Scientist: The target is the intracellular proteinase inhibitor BsuPI domain-containing protein from Bacillaceae.

Target sequence: MRKRLKVITSIFLVALSAGCIAEDYDFTPPSVTLSSPDSSQSEKLTEANIKWTGENNKLEEKRIDDVLSYANEQEQLTFQPGQKIDLLFDSEDFMVEDLEAALWKDGTEQELPLDKQRSFTFPEEKGTYILVVELDADSGLAQYVGNIEIK

Starting minibinder: SEAIYRLLRKLLDEEERREILRLVEENPEMMEALRRYAEAPPGSKKYYMREFNRAARRAFRSGALSEEEFEAIDDFLDVLFEYIRALAAAQ

Here is the predicted structure of the unmutated complex.
């Protein structure tokens, strides 16, 4: 009886703390989308590690210990060899201090150089990759991941 | 923190290790970020390096770190970055 009551109380407290942050548009990191300029393809990346402080000093924090394993569990997004991709933010109410993209394959990282339009080109080599995008802004840090198939 | 001590033994000589350990122990946000960096797999280390850098900048702006101490942390950040590159190259 008492153990069941403690479990119910804990679940309720977790649910309450999760509900308030989702509606603060001025205080959340942006979403990031992979967009192909030559097709109608648009694929949203998944948020991983987040440490973001909004205008009201409210901290949003998400922690993922093993980013590559987490990304590998996500729905696979399919692209073509050498495909050009634009990184799009749904909002930019912050100052970007740094933005980096990299691909991981077999424990090896390769940087994806971003041009002035925040575009990169996928490699010609087919296979499965993990995309990691890291945004360093005045408001905080945000990391985004994608499970990538180039075929 | 055992993870931090092992990391510093790997990357720094004894004198450098004592200085960095003192600075991070006096600054809880820096210590937490460094611990996470130490414990993280290679794919997650860069994120925690960025957290450490941001914590160090806050400590400097607030006066918790002197200019000389911040320069020492900045040099240590280069070591953390090169370690990530070394881990990637070992693949």
């Amino acid at each position: 009886m008492r153990k069941r009551l403690k479990v119910i109380t804990s679940i309720f407290l977790v649910a309450l703390s999760a509900g308030c942050i989702a509606e603060d548009y001025d205080f959340t990191p942006p979403s990031v989308t992979l967009s192909s300029p030559d097709s109608s393809q648009s694929e949203k990346l998944t948020e991983a590690n987040i440490k973001w402080t909004g205008e009201n000093n409210k901290l949003e924090e998400k922690r993922i210990d093993d980013v590559l394993s987490y990304a590998n569990e996500q729905e696979q997004l399919t692209f073509q060899p050498g495909q050009k991709i634009d990184l799009l933010f749904d909002s930019e109410d912050f100052m970007v201090e740094d933005l980096e993209a990299a691909l991981w394959k077999d424990g090896t990282e390769q940087e994806l150089p971003l041009d002035k339009q925040r575009s990169f080109t996928f490699p010609e080599e087919k296979g499965t990759y993990i995309l990691v995008v890291e945004l360093d802004a005045d408001s905080g840090l945000a990391q985004y991941v994608g499970n990538i198939e180039i075929k | 923190s055992e993870a931090i001590y092992r990391l510093l033994r790997k990357l720094l000589d004894e004198e450098e290790r004592r200085e960095i350990l003192r600075l991070v122990e006096e600054n809880p946000e820096m210590m937490e970020a460094l611990r996470r960096y130490a414990e993280a797999p290679p794919g997650s280390k860069k994120y925690y390096m960025r957290e450490f850098n941001r914590a160090a900048r806050r400590a400097f702006r607030s006066g918790a770190l002197s200019e000389e101490e911040f320069e020492a942390i900045d040099d240590f950040l280069d070591v953390l970055f090169e370690y990530i590159r070394a881990l990637a190259a070992a693949q």

All structures and binding outcomes here come from computational prediction rather than measurement.

The first mutation is Arg36Glu. The binder's Arg36 lies against the target's Arg63, one positive charge beside another. What does reversing the charge do?

Colleague: It is predicted to diminish binding. Glu36 forms a salt bridge with Arg63, but the packing between the arginines is gone. That packing may be worth more than the new charge pair. We keep Arg36.

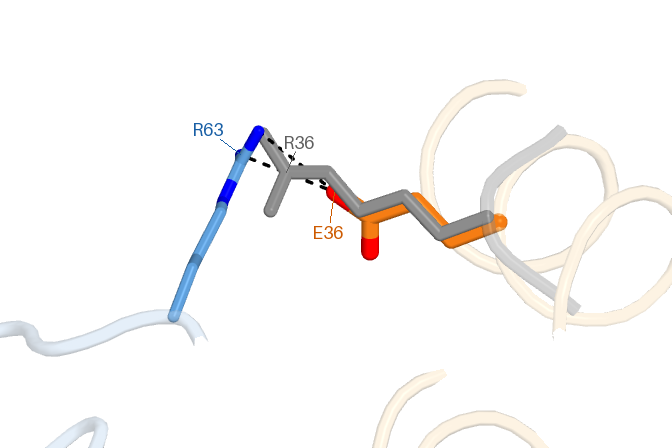
Arg36Glu beside target Arg63, with the old side chain in gray, the new one in orange and target residues in blue. The close-ups each come from a single predicted structure, whose polar contacts are dashed; the text goes by what most predictions agree on, which may be fewer bonds.

Scientist: The binder's Tyr47, in helix 4, rests on target Asn49, Leu141 and Gln143 and hydrogen-bonds to the backbone of target Lys51. What about Tyr47Pro?

Colleague: That mutant is far less likely to bind, by the model, which finds no reliable placement for it. Proline removes the aromatic ring and lacks the backbone NH a helix uses, so both packing and helix shape probably suffer.

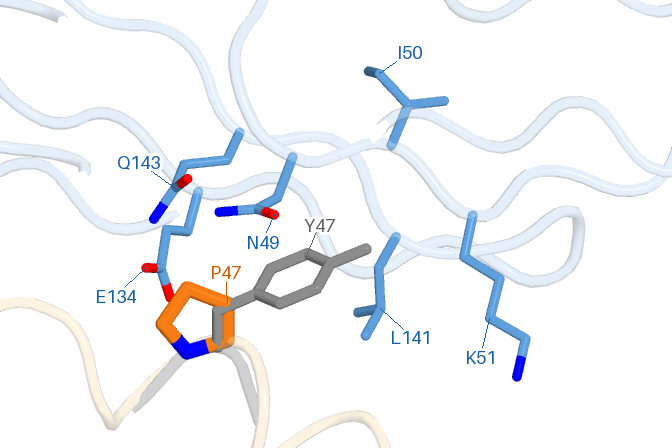
Tyr47Pro laid onto the earlier pose, near target Asn49, Lys51, Leu141 and Gln143.

Scientist: And Tyr47Phe, which removes only the hydroxyl from that same ring?

Colleague: It comes out ahead in the prediction and becomes the working design. The hydrogen bond goes, but Phe47 keeps the packing and adds target Ile50 and Ala142. Nearby, binder Tyr48 meets target Arg63, and binder Glu51 pairs with target Lys51. Without a hydroxyl to satisfy, the ring may settle more snugly against the target's strands.

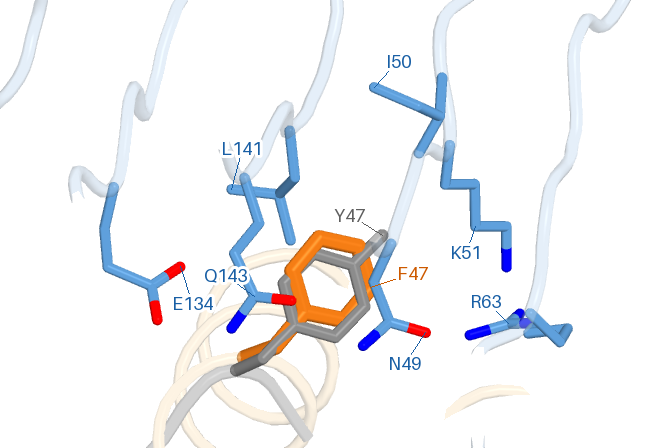
Tyr47Phe among target Asn49, Ile50, Lys51, Leu141 and Gln143.

Scientist: In helix 5, the binder's Leu87 only grazes target Gly107. How does Leu87Arg fare?

Colleague: Predicted binding is essentially unchanged, so Leu87 stays. Arg87 finds no lasting partner on the target, which suggests this position lies outside the useful interface.

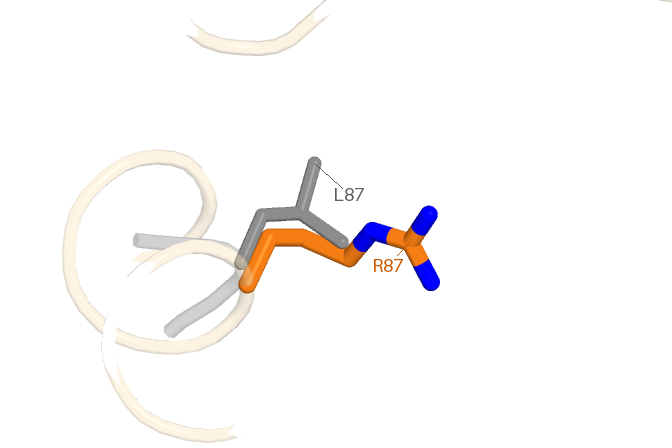
Leu87Arg, with no target residue close enough to be drawn.

Scientist: The binder's Arg54 forms a salt bridge with target Asp136, hydrogen-bonds to the backbone of Ala137 and Asp138, and lies across Gly140 and Leu141. What happens with Arg54Tyr?

Colleague: The model has it less likely to bind than the working design. Tyr54 still reaches the Asp138 backbone and Gly140, but loses Asp136, Ala137 and Leu141. A neutral ring is probably a poor substitute for a flexible, positive side chain on this acidic loop.

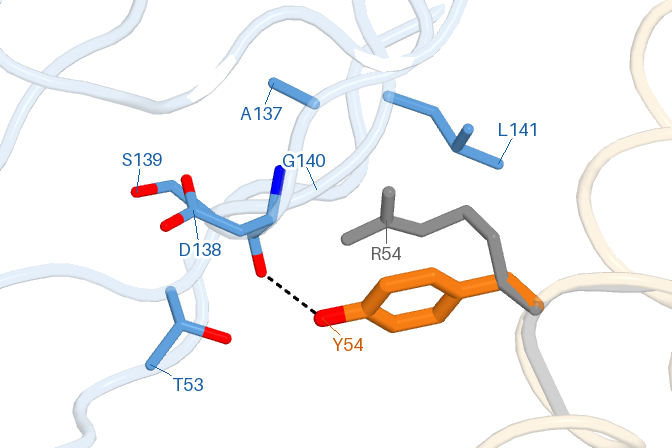
Arg54Tyr near target Ala137, Asp138, Gly140 and Leu141, with the old binder laid onto the new pose.

Scientist: What if Arg54Leu puts a purely hydrophobic side chain against that loop?

Colleague: This too is predicted to diminish binding. Leu54 touches only Leu141, and the binder shifts on the target. Its Arg57 picks up Asp136, apparently without making up for the lost polar contacts at position 54. Arg54 stays.

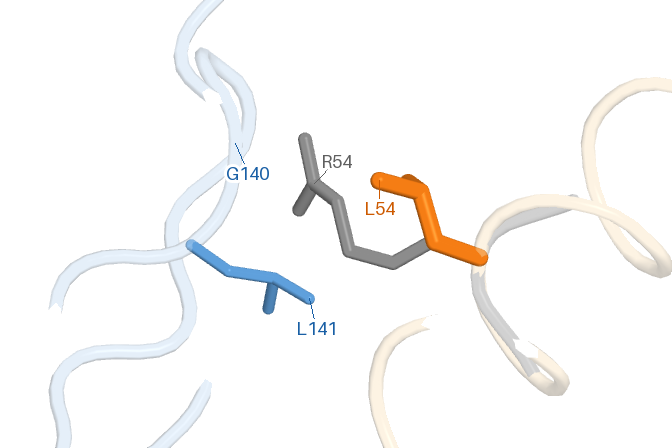
Arg54Leu beside target Gly140 and Leu141, with the old binder laid onto the new pose.

Scientist: Back in helix 5, the binder's Ala88 sits against target Trp104. How does Ala88Lys compare?

Colleague: It falls behind in the prediction and is dropped. Lys88 keeps Trp104 and gains a salt bridge with target Glu109. Elsewhere, though, binder Ser44 loses its hydrogen bond to target Val67, and binder Phe47 and Tyr48 lose some packing. Accommodating the long side chain may nudge helix 4 out of place.

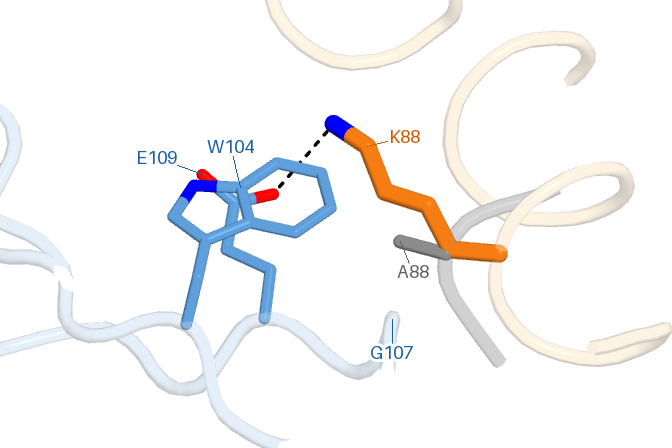
Ala88Lys near target Trp104, Gly107 and Glu109.

Scientist: The binder's Lys46 lies along target Glu100 and forms salt bridges with it and Glu109. What does Lys46Met do?

Colleague: It is predicted to diminish binding sharply, so Lys46 remains. Met46 leans on target Glu134, but the salt bridges vanish, and binder Arg50 also loses its link to target Asp136. Methionine has roughly the shape of lysine, so the missing charge is the likely cause.

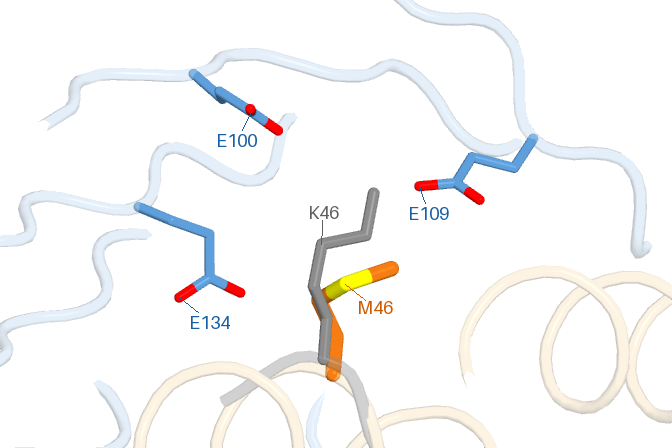
Lys46Met near target Glu100, Glu109 and Glu134.

Scientist: One helical turn along, binder Arg50 pairs with target Asp98, Glu100 and Asp136 and rests on Leu141. And Arg50Gly?

Colleague: That comes out far behind the working design in the prediction. Gly50 hardly reaches Leu141, the salt bridges disappear, and binder Phe47 loses target Gln143. The acidic cluster loses a central partner, and glycine may loosen the helix as well.

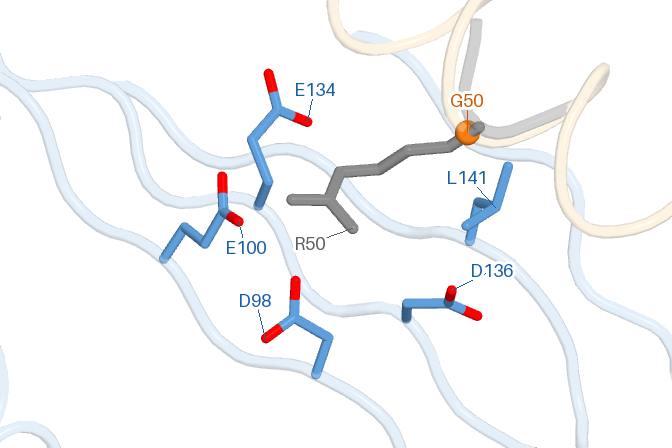
Arg50Gly facing target Asp98, Glu100, Asp136 and Leu141.

Scientist: Our Phe47 covers target Asn49, Ile50 and Leu141 through Gln143. How does Phe47Val do?

Colleague: By the model, it is much less likely to bind, and no dependable arrangement of the complex emerges. Valine is hydrophobic, but probably too short to span this patch, and its branching suits helices poorly. Together with proline, it points to a need for the ring. We keep Phe47.

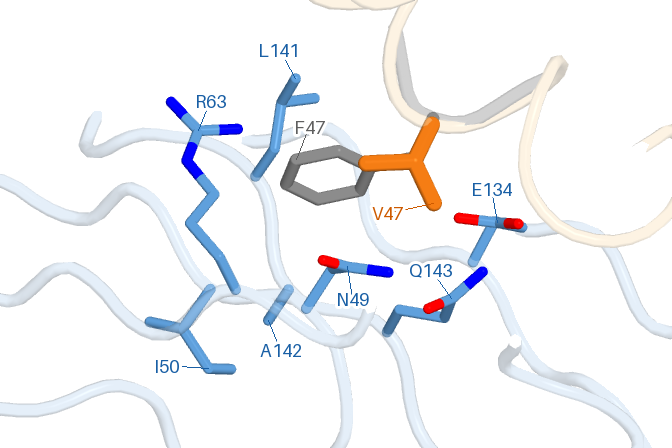
Phe47Val laid onto the earlier pose, near target Asn49, Ile50, Leu141, Ala142 and Gln143.

Scientist: Lys46Arg keeps the positive charge facing target Glu100 and Glu109. What is the result?

Colleague: Predicted binding diminishes, and lysine stays. Arg46 holds both salt bridges but packs on target Glu134 instead of Glu100, while binder Phe47 loses target Ala142. Charge alone seems insufficient, and the broader tip of arginine may fit less well.

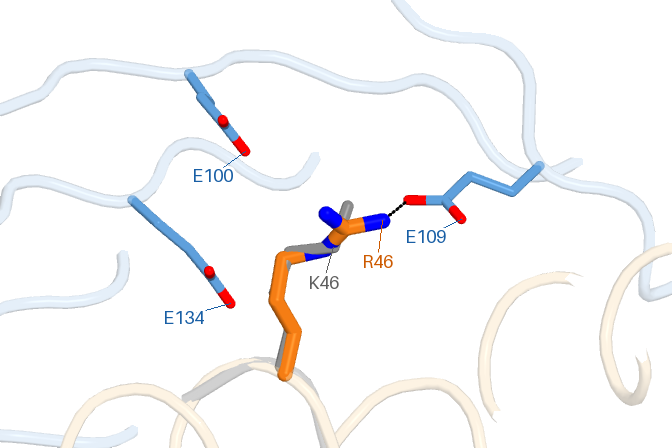
Lys46Arg among target Glu100, Glu109 and Glu134.

Scientist: The binder's C-terminal Gln91 touches target Gly107 and Thr108. What about shortening it with Gln91Asn?

Colleague: That is predicted to boost binding, and it joins Phe47 in the working design. Asn91 has no persistent target contact, and binder Phe47 and Tyr48 give up some packing. However, the backbone of binder Ala88 now hydrogen-bonds to the backbone of target Glu109. The shorter residue may let the end of helix 5 settle against that strand.

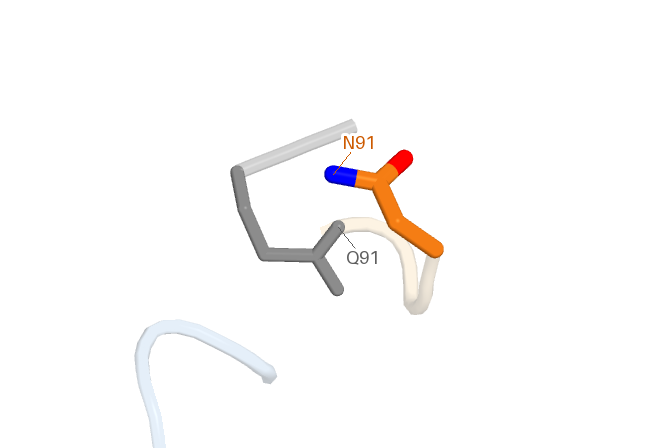
Gln91Asn with the old binder laid onto the new pose and no target residue close enough to be drawn.

Scientist: With Asn91 in place, binder Lys46 still pairs with target Glu100 and Glu109. How does Lys46Arg fare in this setting?

Colleague: It lands far behind in the prediction and is left out. Again the salt bridges survive and the packing moves from Glu100 to Glu134. The contacts don't explain the size of the drop, but lysine is preferred in both settings.

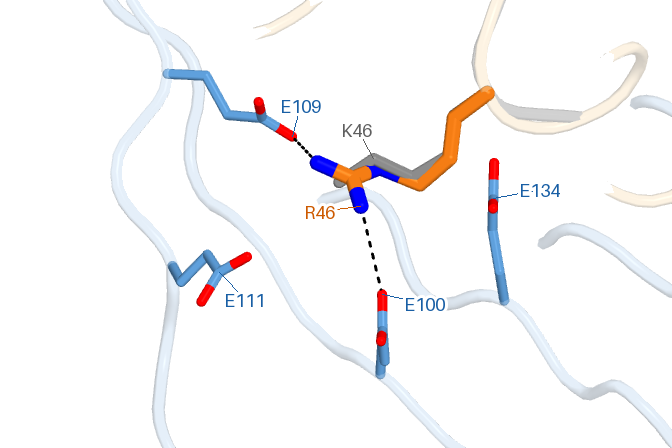
Lys46Arg in the Asn91 design, near target Glu100, Glu109, Glu111 and Glu134.

Scientist: Binder Ala88 now has both target Trp104 and that backbone bond to Glu109. What does Ala88His do?

Colleague: The mutant is far less likely to bind, by the model, so alanine stays. His88 touches both residues and hydrogen-bonds to Glu109, but the bond between the backbones is lost. The bulky ring may hold the helix away from the strand.

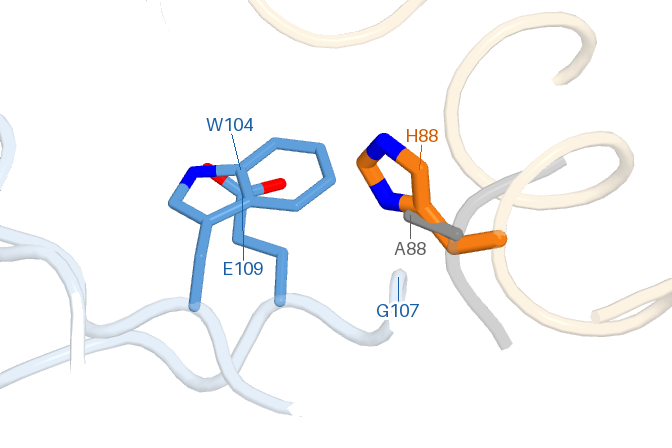
Ala88His near target Trp104, Gly107 and Glu109.

Scientist: Early in helix 4, binder Ser44 hydrogen-bonds to the backbone of target Asp65 and Val67. And Ser44Asn?

Colleague: The prediction puts it ahead, so the working design takes on Asn44. It keeps those bonds, adds one to the backbone of target Ile64, and packs on Val67. Binder Pro42 also meets target Trp104. The amide reaches farther than a hydroxyl and has separate donor and acceptor groups, which likely suits this exposed backbone.

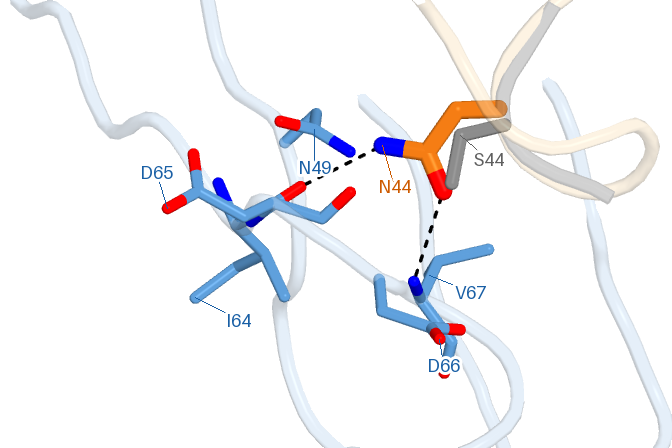
Ser44Asn beside target Ile64, Asp65, Asp66 and Val67.

Scientist: In this design, binder Ala88 rests on target Trp104 and Glu109 and retains its backbone bond. How about Ala88Thr?

Colleague: Predicted binding stays about level, and we keep alanine. Thr88 preserves Trp104 and the backbone bond, though its packing on Glu109 goes, as does the contact of binder Pro42 with Trp104. There seems to be room for a small side chain, unlike lysine or histidine.

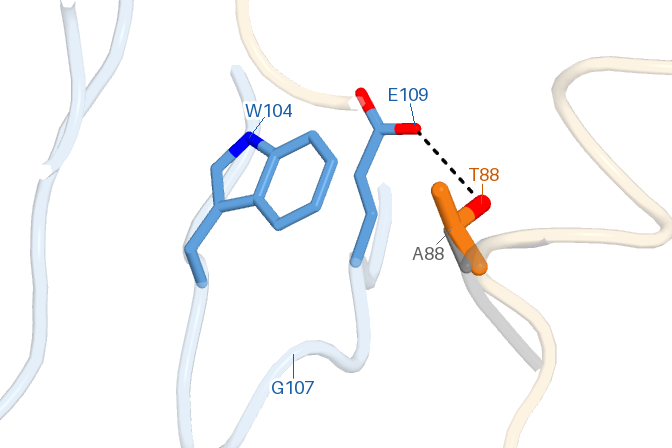
Ala88Thr near target Trp104, Gly107 and Glu109.

Scientist: Binder Arg54 still engages target Asp136 and the backbone just beyond it. What happens with Arg54Lys?

Colleague: The model sees little difference in binding, so Arg54 remains. Lys54 loses the Asp138 backbone but keeps Asp136, Ala137, Gly140 and Leu141, and adds a salt bridge with target Glu97. Set beside tyrosine and leucine, this suggests that a long, positive side chain is what matters here.

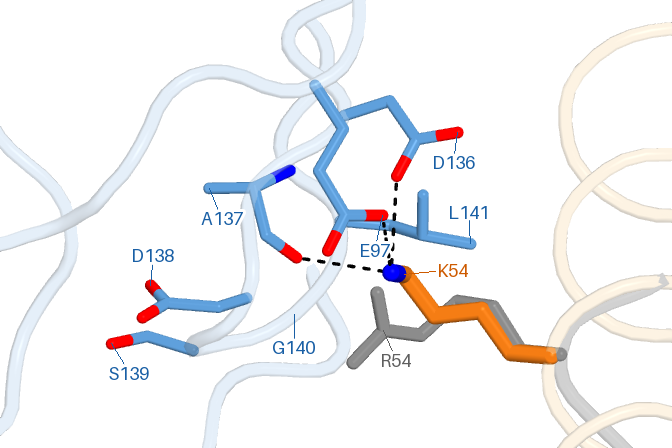
Arg54Lys near target Glu97, Asp136, Ala137, Asp138, Gly140 and Leu141.

Scientist: Our Asn44 bonds to the backbone of target Ile64, Asp65 and Val67. What does Asn44Arg give?

Colleague: A steep fall in predicted binding, with no trustworthy placement on the target. Arginine is probably too long for a spot that suits serine and asparagine, and it could bring positive charge near target Arg63. Asn44 stays.

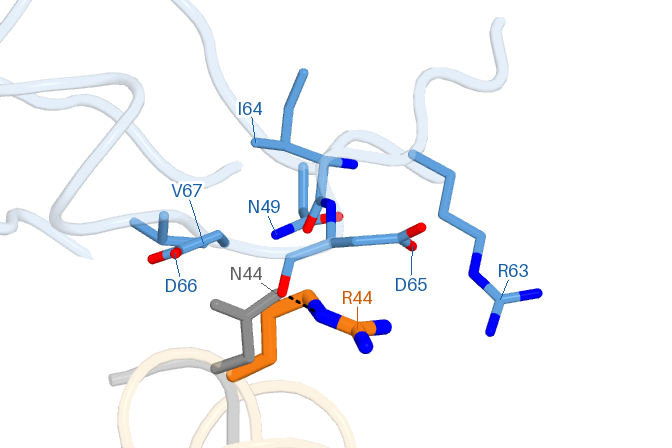
Asn44Arg near target Arg63, Ile64, Asp65 and Val67.

Scientist: Which design is best overall?

Colleague: The one carrying Ser44Asn, Tyr47Phe and Gln91Asn. It comes out far ahead of the start in the prediction, with a confidently modelled interface.

Its sequence: SEAIYRLLRKLLDEEERREILRLVEENPEMMEALRRYAEAPPGNKKFYMREFNRAARRAFRSGALSEEEFEAIDDFLDVLFEYIRALAAAN

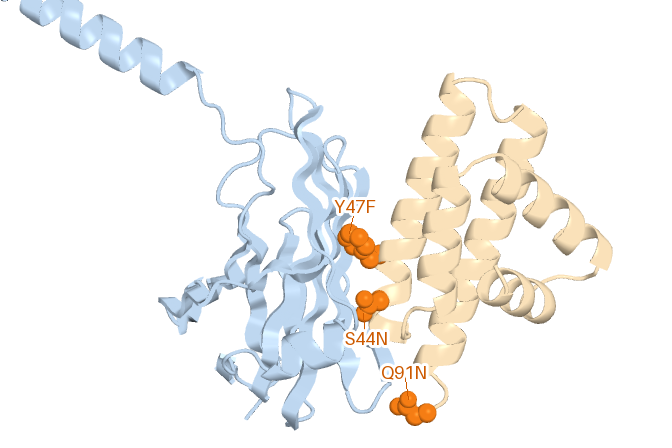
The whole final complex, with the target in pale blue, the binder in pale orange and the changed side chains as orange spheres.

Scientist: So what does this target want from a binder?

Colleague: The predictions favor an interface carried by helix 4, with positive side chains facing the target's acidic surface. That means Lys46 toward Glu100, Glu109 and Glu111, Arg50 toward Asp98, Glu100 and Asp136, and arginine or lysine at 54 toward Asp136 and its loop. They also favor an aromatic ring at binder position 47, preferably phenylalanine, over target Asn49, Ile50, Leu141 and Gln143. Position 44 suits a compact polar residue, preferably asparagine, that bonds to the target's backbone around Ile64 to Val67.

At the binder's C-terminal end, they favor alanine or threonine at 88, against target Trp104 and Glu109, and asparagine at 91, which reaches target Thr108 in the final model.

They disfavor removing the charge at 46, 50 or 54, arginine at 44 or 46, proline or valine at 47, and large side chains at 88. A new salt bridge is no guarantee either: Glu36 and Lys88 each make one, and both are predicted to diminish binding.